Interviewer: A phenylalanine on a helix of our target, a TPR repeat protein from Cytophagales, lies against the CDR2 loop of a nanobody binder.

The target sequence is MNSSRLNQLLKFLQEDPNDPFTIYALATEYKTHDASKSRMYFEKLLKDHPDYLPTYYHVAQLYMALGLKQQAEESFLKGIDLAKTQNNSLALRELQNAYNEFLFDDE

The starting nanobody, numbered sequentially along its chain, is EVQLVESGGGLVQAGGSLRLSCAASGFTSPPNIMDWYRQAPGKQRVVVASILKNGSTNYSNSVKGRFTISRDNAKNTVYLQMNSLKPEDTAVYYCAAWQADPFFGLDTYWGQGTQVTVSS

Here is the predicted structure of the unmutated complex.
Amino acid sequence: MNSSRLNQLLKFLQEDPNDPFTIYALATEYKTHDASKSRMYFEKLLKDHPDYLPTYYHVAQLYMALGLKQQAEESFLKGIDLAKTQNNSLALRELQNAYNEFLFDDE
Amino acid sequence: EVQLVESGGGLVQAGGSLRLSCAASGFTSPPNIMDWYRQAPGKQRVVVASILKNGSTNYSNSVKGRFTISRDNAKNTVYLQMNSLKPEDTAVYYCAAWQADPFFGLDTYWGQGTQVTVSS
Repeated sequence: MNSSRLNQLLKFLQEDPNDPFTIYALATEYKTHDASKSRMYFEKLLKDHPDYLPTYYHVAQLYMALGLKQQAEESFLKGIDLAKTQNNSLALRELQNAYNEFLFDDE
Repeated sequence: EVQLVESGGGLVQAGGSLRLSCAASGFTSPPNIMDWYRQAPGKQRVVVASILKNGSTNYSNSVKGRFTISRDNAKNTVYLQMNSLKPEDTAVYYCAAWQADPFFGLDTYWGQGTQVTVSS
């Protein structure tokens, strides 16, 4: 557990509670240490920063792990659309590949 | 290829000042966070100062008031102005950069370090 990095991010969040990068960084730091906090921060990104592209791959994977297939699919599709409008071909390819795996993983 | 290159280290008397620079290259956009870490002999590498792309800063308690971090996003360069230096500031100072990655979360990049030695 990297508590030094986590402490830096928490200090930055106190100074700007709605910065999408800081929220995303916290969500990713908590991913292996506190799944409930990781989910909370990713869902805050969905609510407050729907145009923040890095959210969508992770939140779709989260919803798959929870068995929430409809929310996972919606998250993949929103991320794919956003990657297209932002002209981010790498993110688009990665999201499309992950979405294809999602479609075939459960029958 | 992403590279971080530190400069500005050296030998200085206690009470003196140094200015460290870290030039970042190979990034397609300015890194989200740039940091200065330091590692004293036999100790763990610890963060001393951090700066976000938007200019917000954080300092460890041991350097607050003496060190100032700043960045030039156009040059992808971060600076550490170190004033009122003490022998306990003796360490290798490392530049680090953090960049959001849509797939892997955060990518972290490190420089090779620059030696700062503060003599009494």

What surrounds that ring?

Designer: Every structure and outcome here is a computed prediction, not an assay result. The ring is target Phe12, covered by binder Ser50, Leu52, Ser56 and Asn58. CDR1 rests on target Phe21, while CDR3 stretches from target Arg5 across Tyr24 to His58 and Glu94.

Interviewer: Label the binder edits Ser50→Tyr + Thr57→Leu as gain, loss or neutral for binding.

Designer: A predicted loss, so the starting design remains the current lead. Binder Tyr50 trades serine's hydrogen bond to target Gln8 for one to Glu15, while position 57 stays peripheral. Binder Asn58 comes off target Lys11 and Phe12, perhaps because the bulkier side chains shift CDR2.

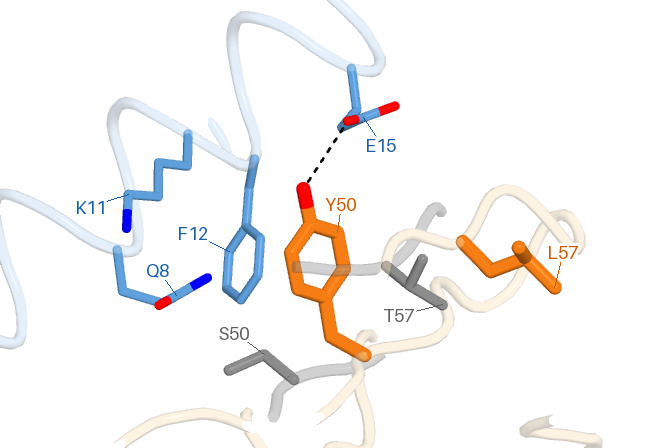
Ser50→Tyr + Thr57→Leu near target Gln8, Phe12 and Glu15, with old side chains gray, new ones orange and target residues blue. Only one of the repeated predictions is pictured each time, with dashes for its possible hydrogen bonds; some don't hold up in repeat predictions, and the text doesn't count them.

Interviewer: Predict the consequence of Pro102→Val + Phe103→Lys for target engagement.

Designer: Probably stronger engagement, and this design becomes the current lead. Binder Val102 keeps the backbone hydrogen bond to target His58 and packs against Ala91 instead of Pro54. Binder Lys103 lies along target Tyr57 and Glu94, as phenylalanine does, but adds a salt bridge to Glu94. Lysine's greasy stem and charged tip plausibly suit that spot, though either edit could be responsible.

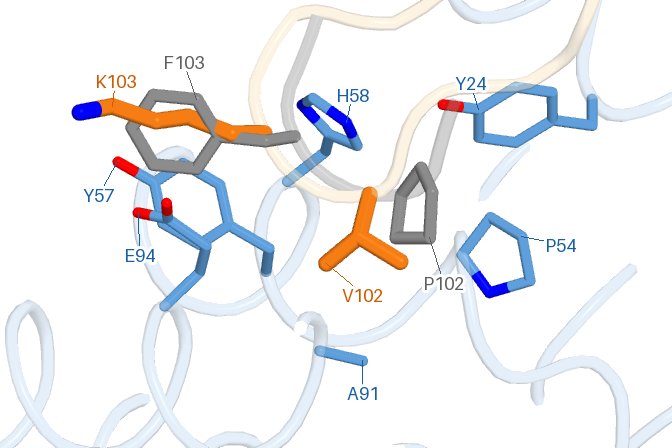
Pro102→Val + Phe103→Lys with target Tyr57, His58, Ala91 and Glu94.

Interviewer: Does Ser56→Arg + Asp101→Gly bind less or more avidly than the current lead?

Designer: Less avidly, by prediction. Binder Arg56 gains a salt bridge to target Glu15, but Gly101 loses the backbone hydrogen bond to target Tyr24, and its neighbours release target His58, Ala91 and Tyr57. Glycine's flexibility may loosen CDR3 in this combination.

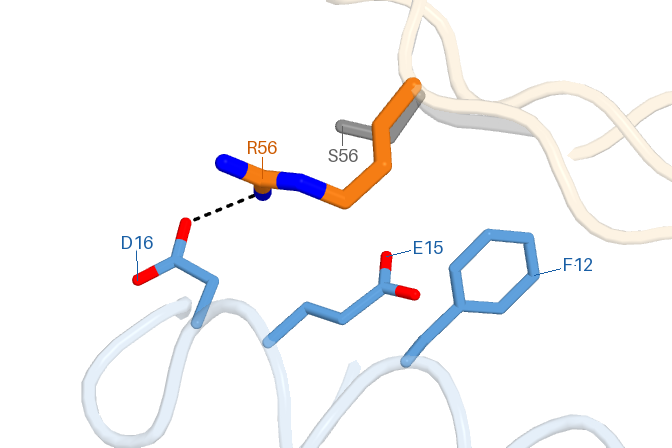
Ser56→Arg beside target Phe12, Glu15 and Asp16.

Interviewer: True or false: Leu52→Phe + Asp101→Asn + Lys103→Tyr would boost affinity.

Designer: False; predicted affinity falls sharply. Tyrosine cannot reproduce lysine's salt bridge to target Glu94, but the complex has no reliable modelled arrangement, so contacts cannot assign the blame.

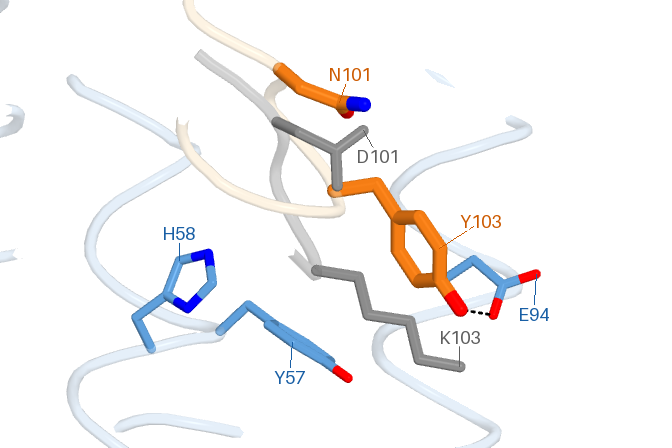
Lys103→Tyr + Asp101→Asn with target Tyr57, His58 and Glu94.

Interviewer: Does Ser56→Ile + Trp98→Tyr make the association less stable?

Designer: No, computed stability is about the same, and the current lead stays. Binder Ile56 extends its packing from target Phe12 to Glu15 and Asp16. Binder Tyr98 keeps target Arg5, exchanges Leu9 for Phe21 and hydrogen-bonds to Glu29. Binder Val47 leaves target Gln8, so gains and losses may cancel.

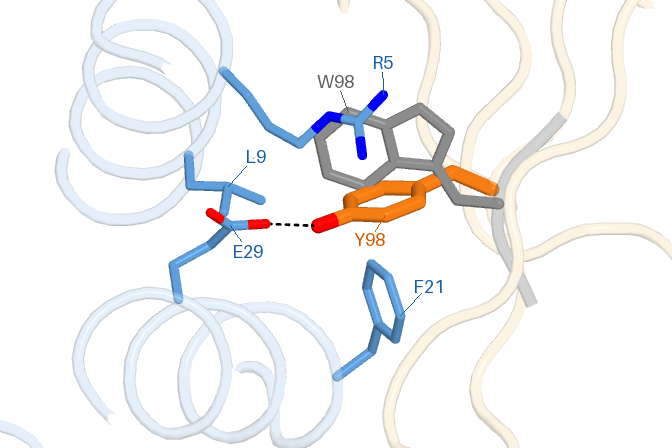
Trp98→Tyr among target Arg5, Leu9, Phe21 and Glu29.

Interviewer: Is Trp98→Tyr + Asp101→Gly an upgrade?

Designer: No, more of a predicted sidegrade, and it is not kept. Binder Tyr98 again reaches target Glu29, and binder Asp35 pairs with target Arg5. That may offset losing the bond from position 101 to target Tyr24 and the salt bridge to target Glu94.

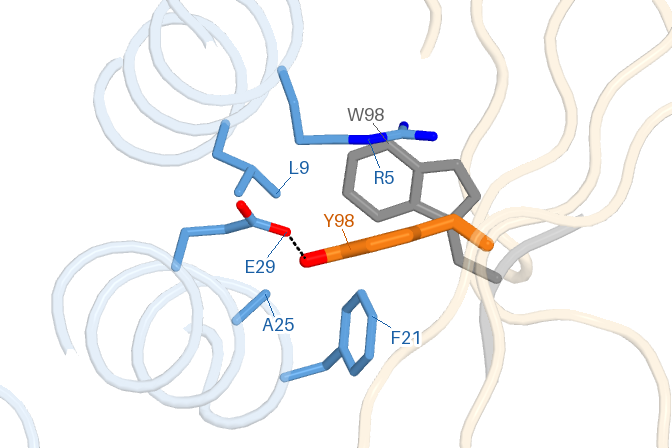
Trp98→Tyr near target Arg5, Phe21, Ala25 and Glu29.

Interviewer: Gain, loss or neutral for Ser50→Tyr + Ala100→Lys?

Designer: A large predicted loss, with no trustworthy placement of the binder. In the current lead, Ala100 nestles against target Phe21 and Tyr24, where a long, charged lysine may not fit. Tyr50 also appears in an earlier losing design, so both edits are suspect.

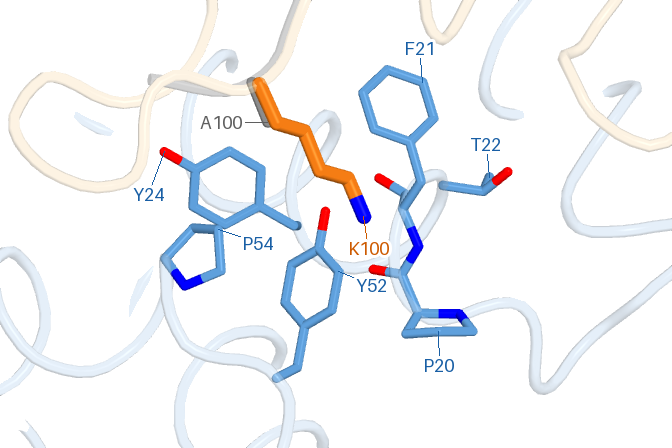
Ala100→Lys laid onto the earlier design's pose, near target Phe21, Tyr24 and Pro54.

Interviewer: What would Leu52→Ile + Phe104→Gly do to engagement?

Designer: Probably weaken it. Binder Ile52 keeps target Phe12 and adds Phe21, while binder Leu106 leaves target Thr28. Binder Phe104 only grazes target His58 before its removal, so the contacts explain little; it might help shape the loop.

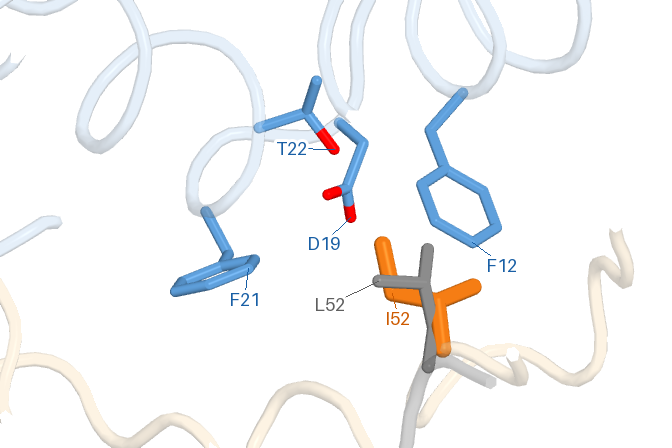
Leu52→Ile with target Phe12, Asp19 and Phe21.

Interviewer: Would Ser56→Arg + Trp98→Tyr + Thr108→Glu bind less or more avidly?

Designer: More avidly, the predictions say, making it the current lead. Binder Arg56 stays on target Phe12 and forms a salt bridge with Glu15. Binder Glu108 turns threonine's hydrogen bond with target Arg5 into a salt bridge, and binder Tyr98 rests against that arginine. The framework also gains hydrogen bonds to target Asn2 and Ser4. Matching charges plausibly helps, although no edit is tested alone.

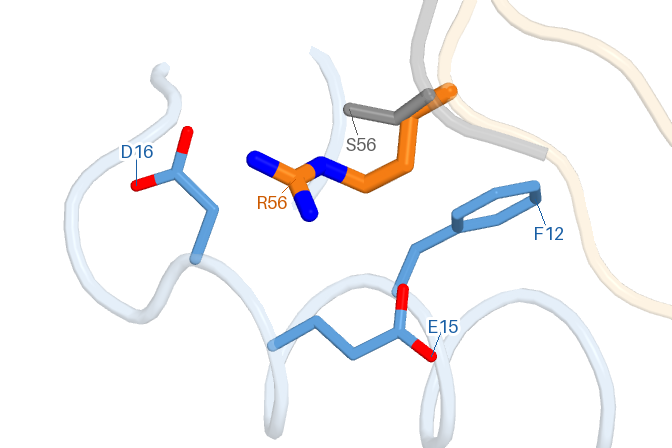
Ser56→Arg alongside target Phe12, Glu15 and Asp16.

Interviewer: True or false: Val102→Tyr + Gly105→Asp would raise affinity.

Designer: False; expected affinity drops steeply. Binder Tyr102 reaches target Leu90, and binder Asp105 pairs with target Lys31, but these positions surrender their backbone hydrogen bonds to target His58 and Tyr24. Larger side chains may displace the loop, at a cost the new salt bridge cannot repay.

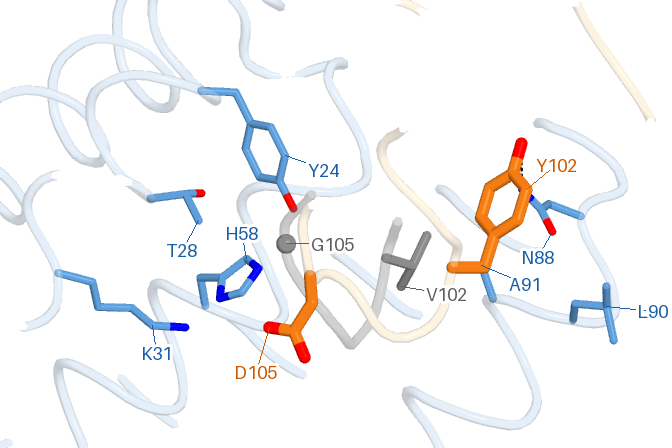
Val102→Tyr + Gly105→Asp with target Tyr24, Lys31, His58 and Leu90.

Interviewer: Does Tyr59→Lys + Tyr98→Leu + Asp101→Glu destabilize the association?

Designer: Yes, it is modelled as less stable. Binder Leu98 still meets target Arg5, and binder Glu101 preserves the backbone bond to target Tyr24. However, position 59 loses its backbone bond to target Lys11, and binder Asn58 and Lys103 lose their polar links to target Glu15 and Glu94, which may explain the decline.

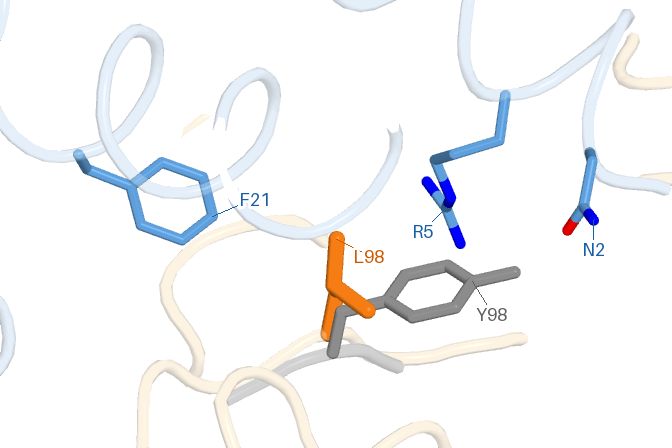
Tyr98→Leu near target Asn2, Arg5 and Phe21.

Interviewer: Is Ile33→Met + Thr57→Ala an upgrade?

Designer: Yes, a predicted upgrade, and both edits join the current lead. Binder Met33 keeps target Phe21 and exchanges Phe12 for Arg5 and Leu9; an unbranched, flexible chain may fit this surface better. Binder Ala57 hardly meets the target, but binder Ser50 and Asn58 gain hydrogen bonds to target Gln8, so CDR2 may contribute too.

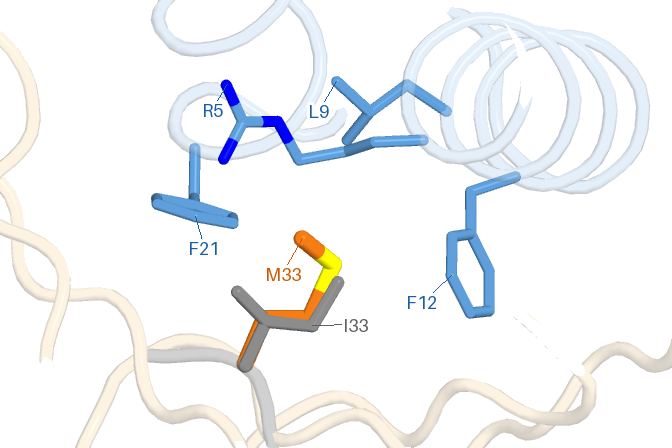
Ile33→Met among target Arg5, Leu9, Phe12 and Phe21.

Interviewer: How would you label Arg56→Tyr + Leu106→Tyr: gain, loss or neutral?

Designer: A computed loss. Binder Tyr56 still covers target Phe12 but cannot replace arginine's salt bridges, which in the current lead reach target Glu15 and Asp16. Binder Tyr106 leaves target Phe21 and hydrogen-bonds to Arg5 and Glu29, while the framework bonds to target Asn2 and Ser4 disappear. The new contacts apparently do not compensate.

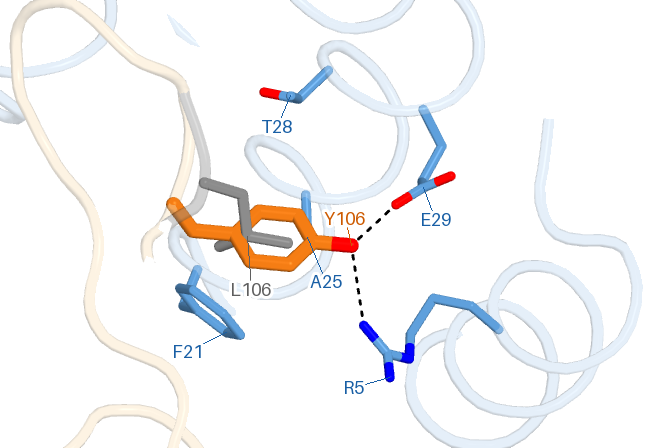
Leu106→Tyr with target Arg5, Phe21, Thr28 and Glu29.

Interviewer: Predict how Met33→Tyr + Ala100→Trp affects engagement.

Designer: Probably weaker engagement. Both rings retain the old packing partners, and binder Tyr33 adds target Phe12. Yet binder Lys103 loses target Glu94, salt bridge included, suggesting that added bulk nudges the CDR3 tip aside.

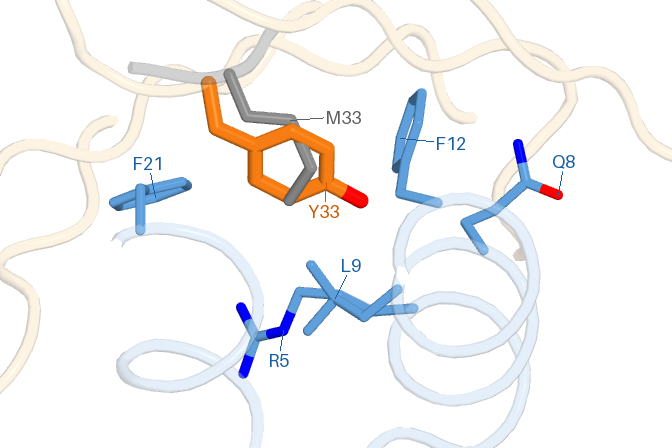
Met33→Tyr beside target Arg5, Leu9, Phe12 and Phe21.

Interviewer: With Asn58→Asp + Tyr98→Arg, is binding less or more avid?

Designer: Less avid, as modelled. Binder Asp58 gains a salt bridge to target Lys11, but puts negative charge near target Glu15, asparagine's hydrogen-bond partner. Binder Arg98 likewise puts positive charge beside target Arg5. Repulsion at either place is a plausible cause.

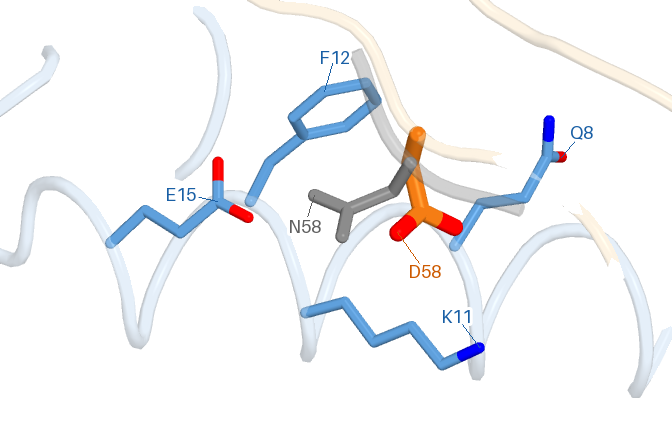
Asn58→Asp near target Lys11, Phe12 and Glu15.

Interviewer: True or false: Leu52→Phe + Val102→Glu would increase affinity.

Designer: False; predicted affinity goes down. Binder Phe52 contacts target Phe12 and Phe21 just as leucine does. Binder Glu102 abandons target His58 and Ala91 for Leu90, and binder Asp101 loses its bond to target Tyr24. That suggests a rearranged CDR3, without clearing the other edit.

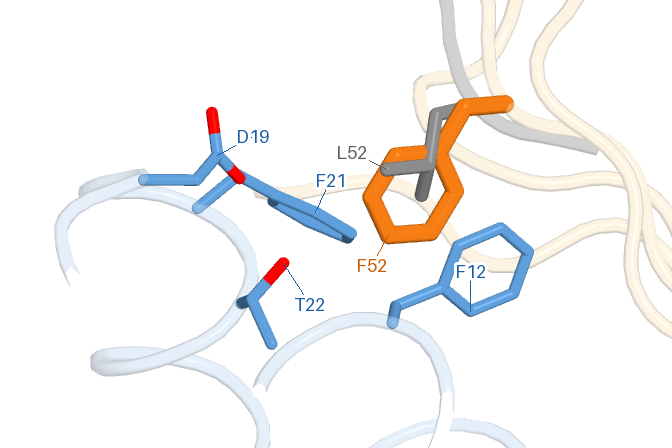
Leu52→Phe with target Phe12, Asp19 and Phe21.

Interviewer: Which design is best overall?

Designer: The one carrying Ile33→Met + Ser56→Arg + Thr57→Ala + Trp98→Tyr + Pro102→Val + Phe103→Lys + Thr108→Glu. It is predicted to bind far better than the start, with a confidently modelled interface.

Its sequence is EVQLVESGGGLVQAGGSLRLSCAASGFTSPPNMMDWYRQAPGKQRVVVASILKNGRANYSNSVKGRFTISRDNAKNTVYLQMNSLKPEDTAVYYCAAYQADVKFGLDEYWGQGTQVTVSS

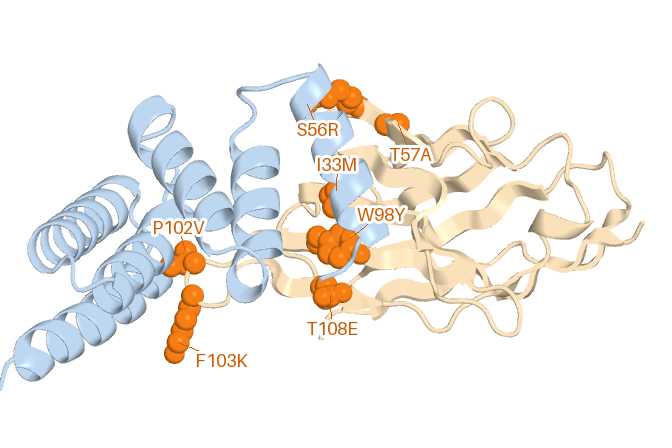
The final complex, target pale blue and binder pale orange, with side chains that differ from the start as orange spheres.

Interviewer: What does this target want from a binder?

Designer: The predictions favor moderately sized hydrophobic side chains, binder Met33, Leu52 and Leu106, over the patch formed by target Leu9, Phe12 and Phe21. Around it they favor complementary charges: binder Arg56 for target Glu15 and Asp16, binder Lys103 for target Glu94, and binder Glu108 for target Arg5. Neutral binder Ser50 and Asn58 supply hydrogen bonds to target Gln8, and binder Tyr98 flanks target Arg5.

In CDR3 they favor compact residues, Ala100, Val102 and Gly105, with the backbone bonded to target Tyr24 and His58. They argue against bulk at binder positions 50 and 100, large or acidic replacements at 102 and 105, and like charges facing target Arg5 or Glu15. Because the edits come in groups, each single-position preference remains an inference.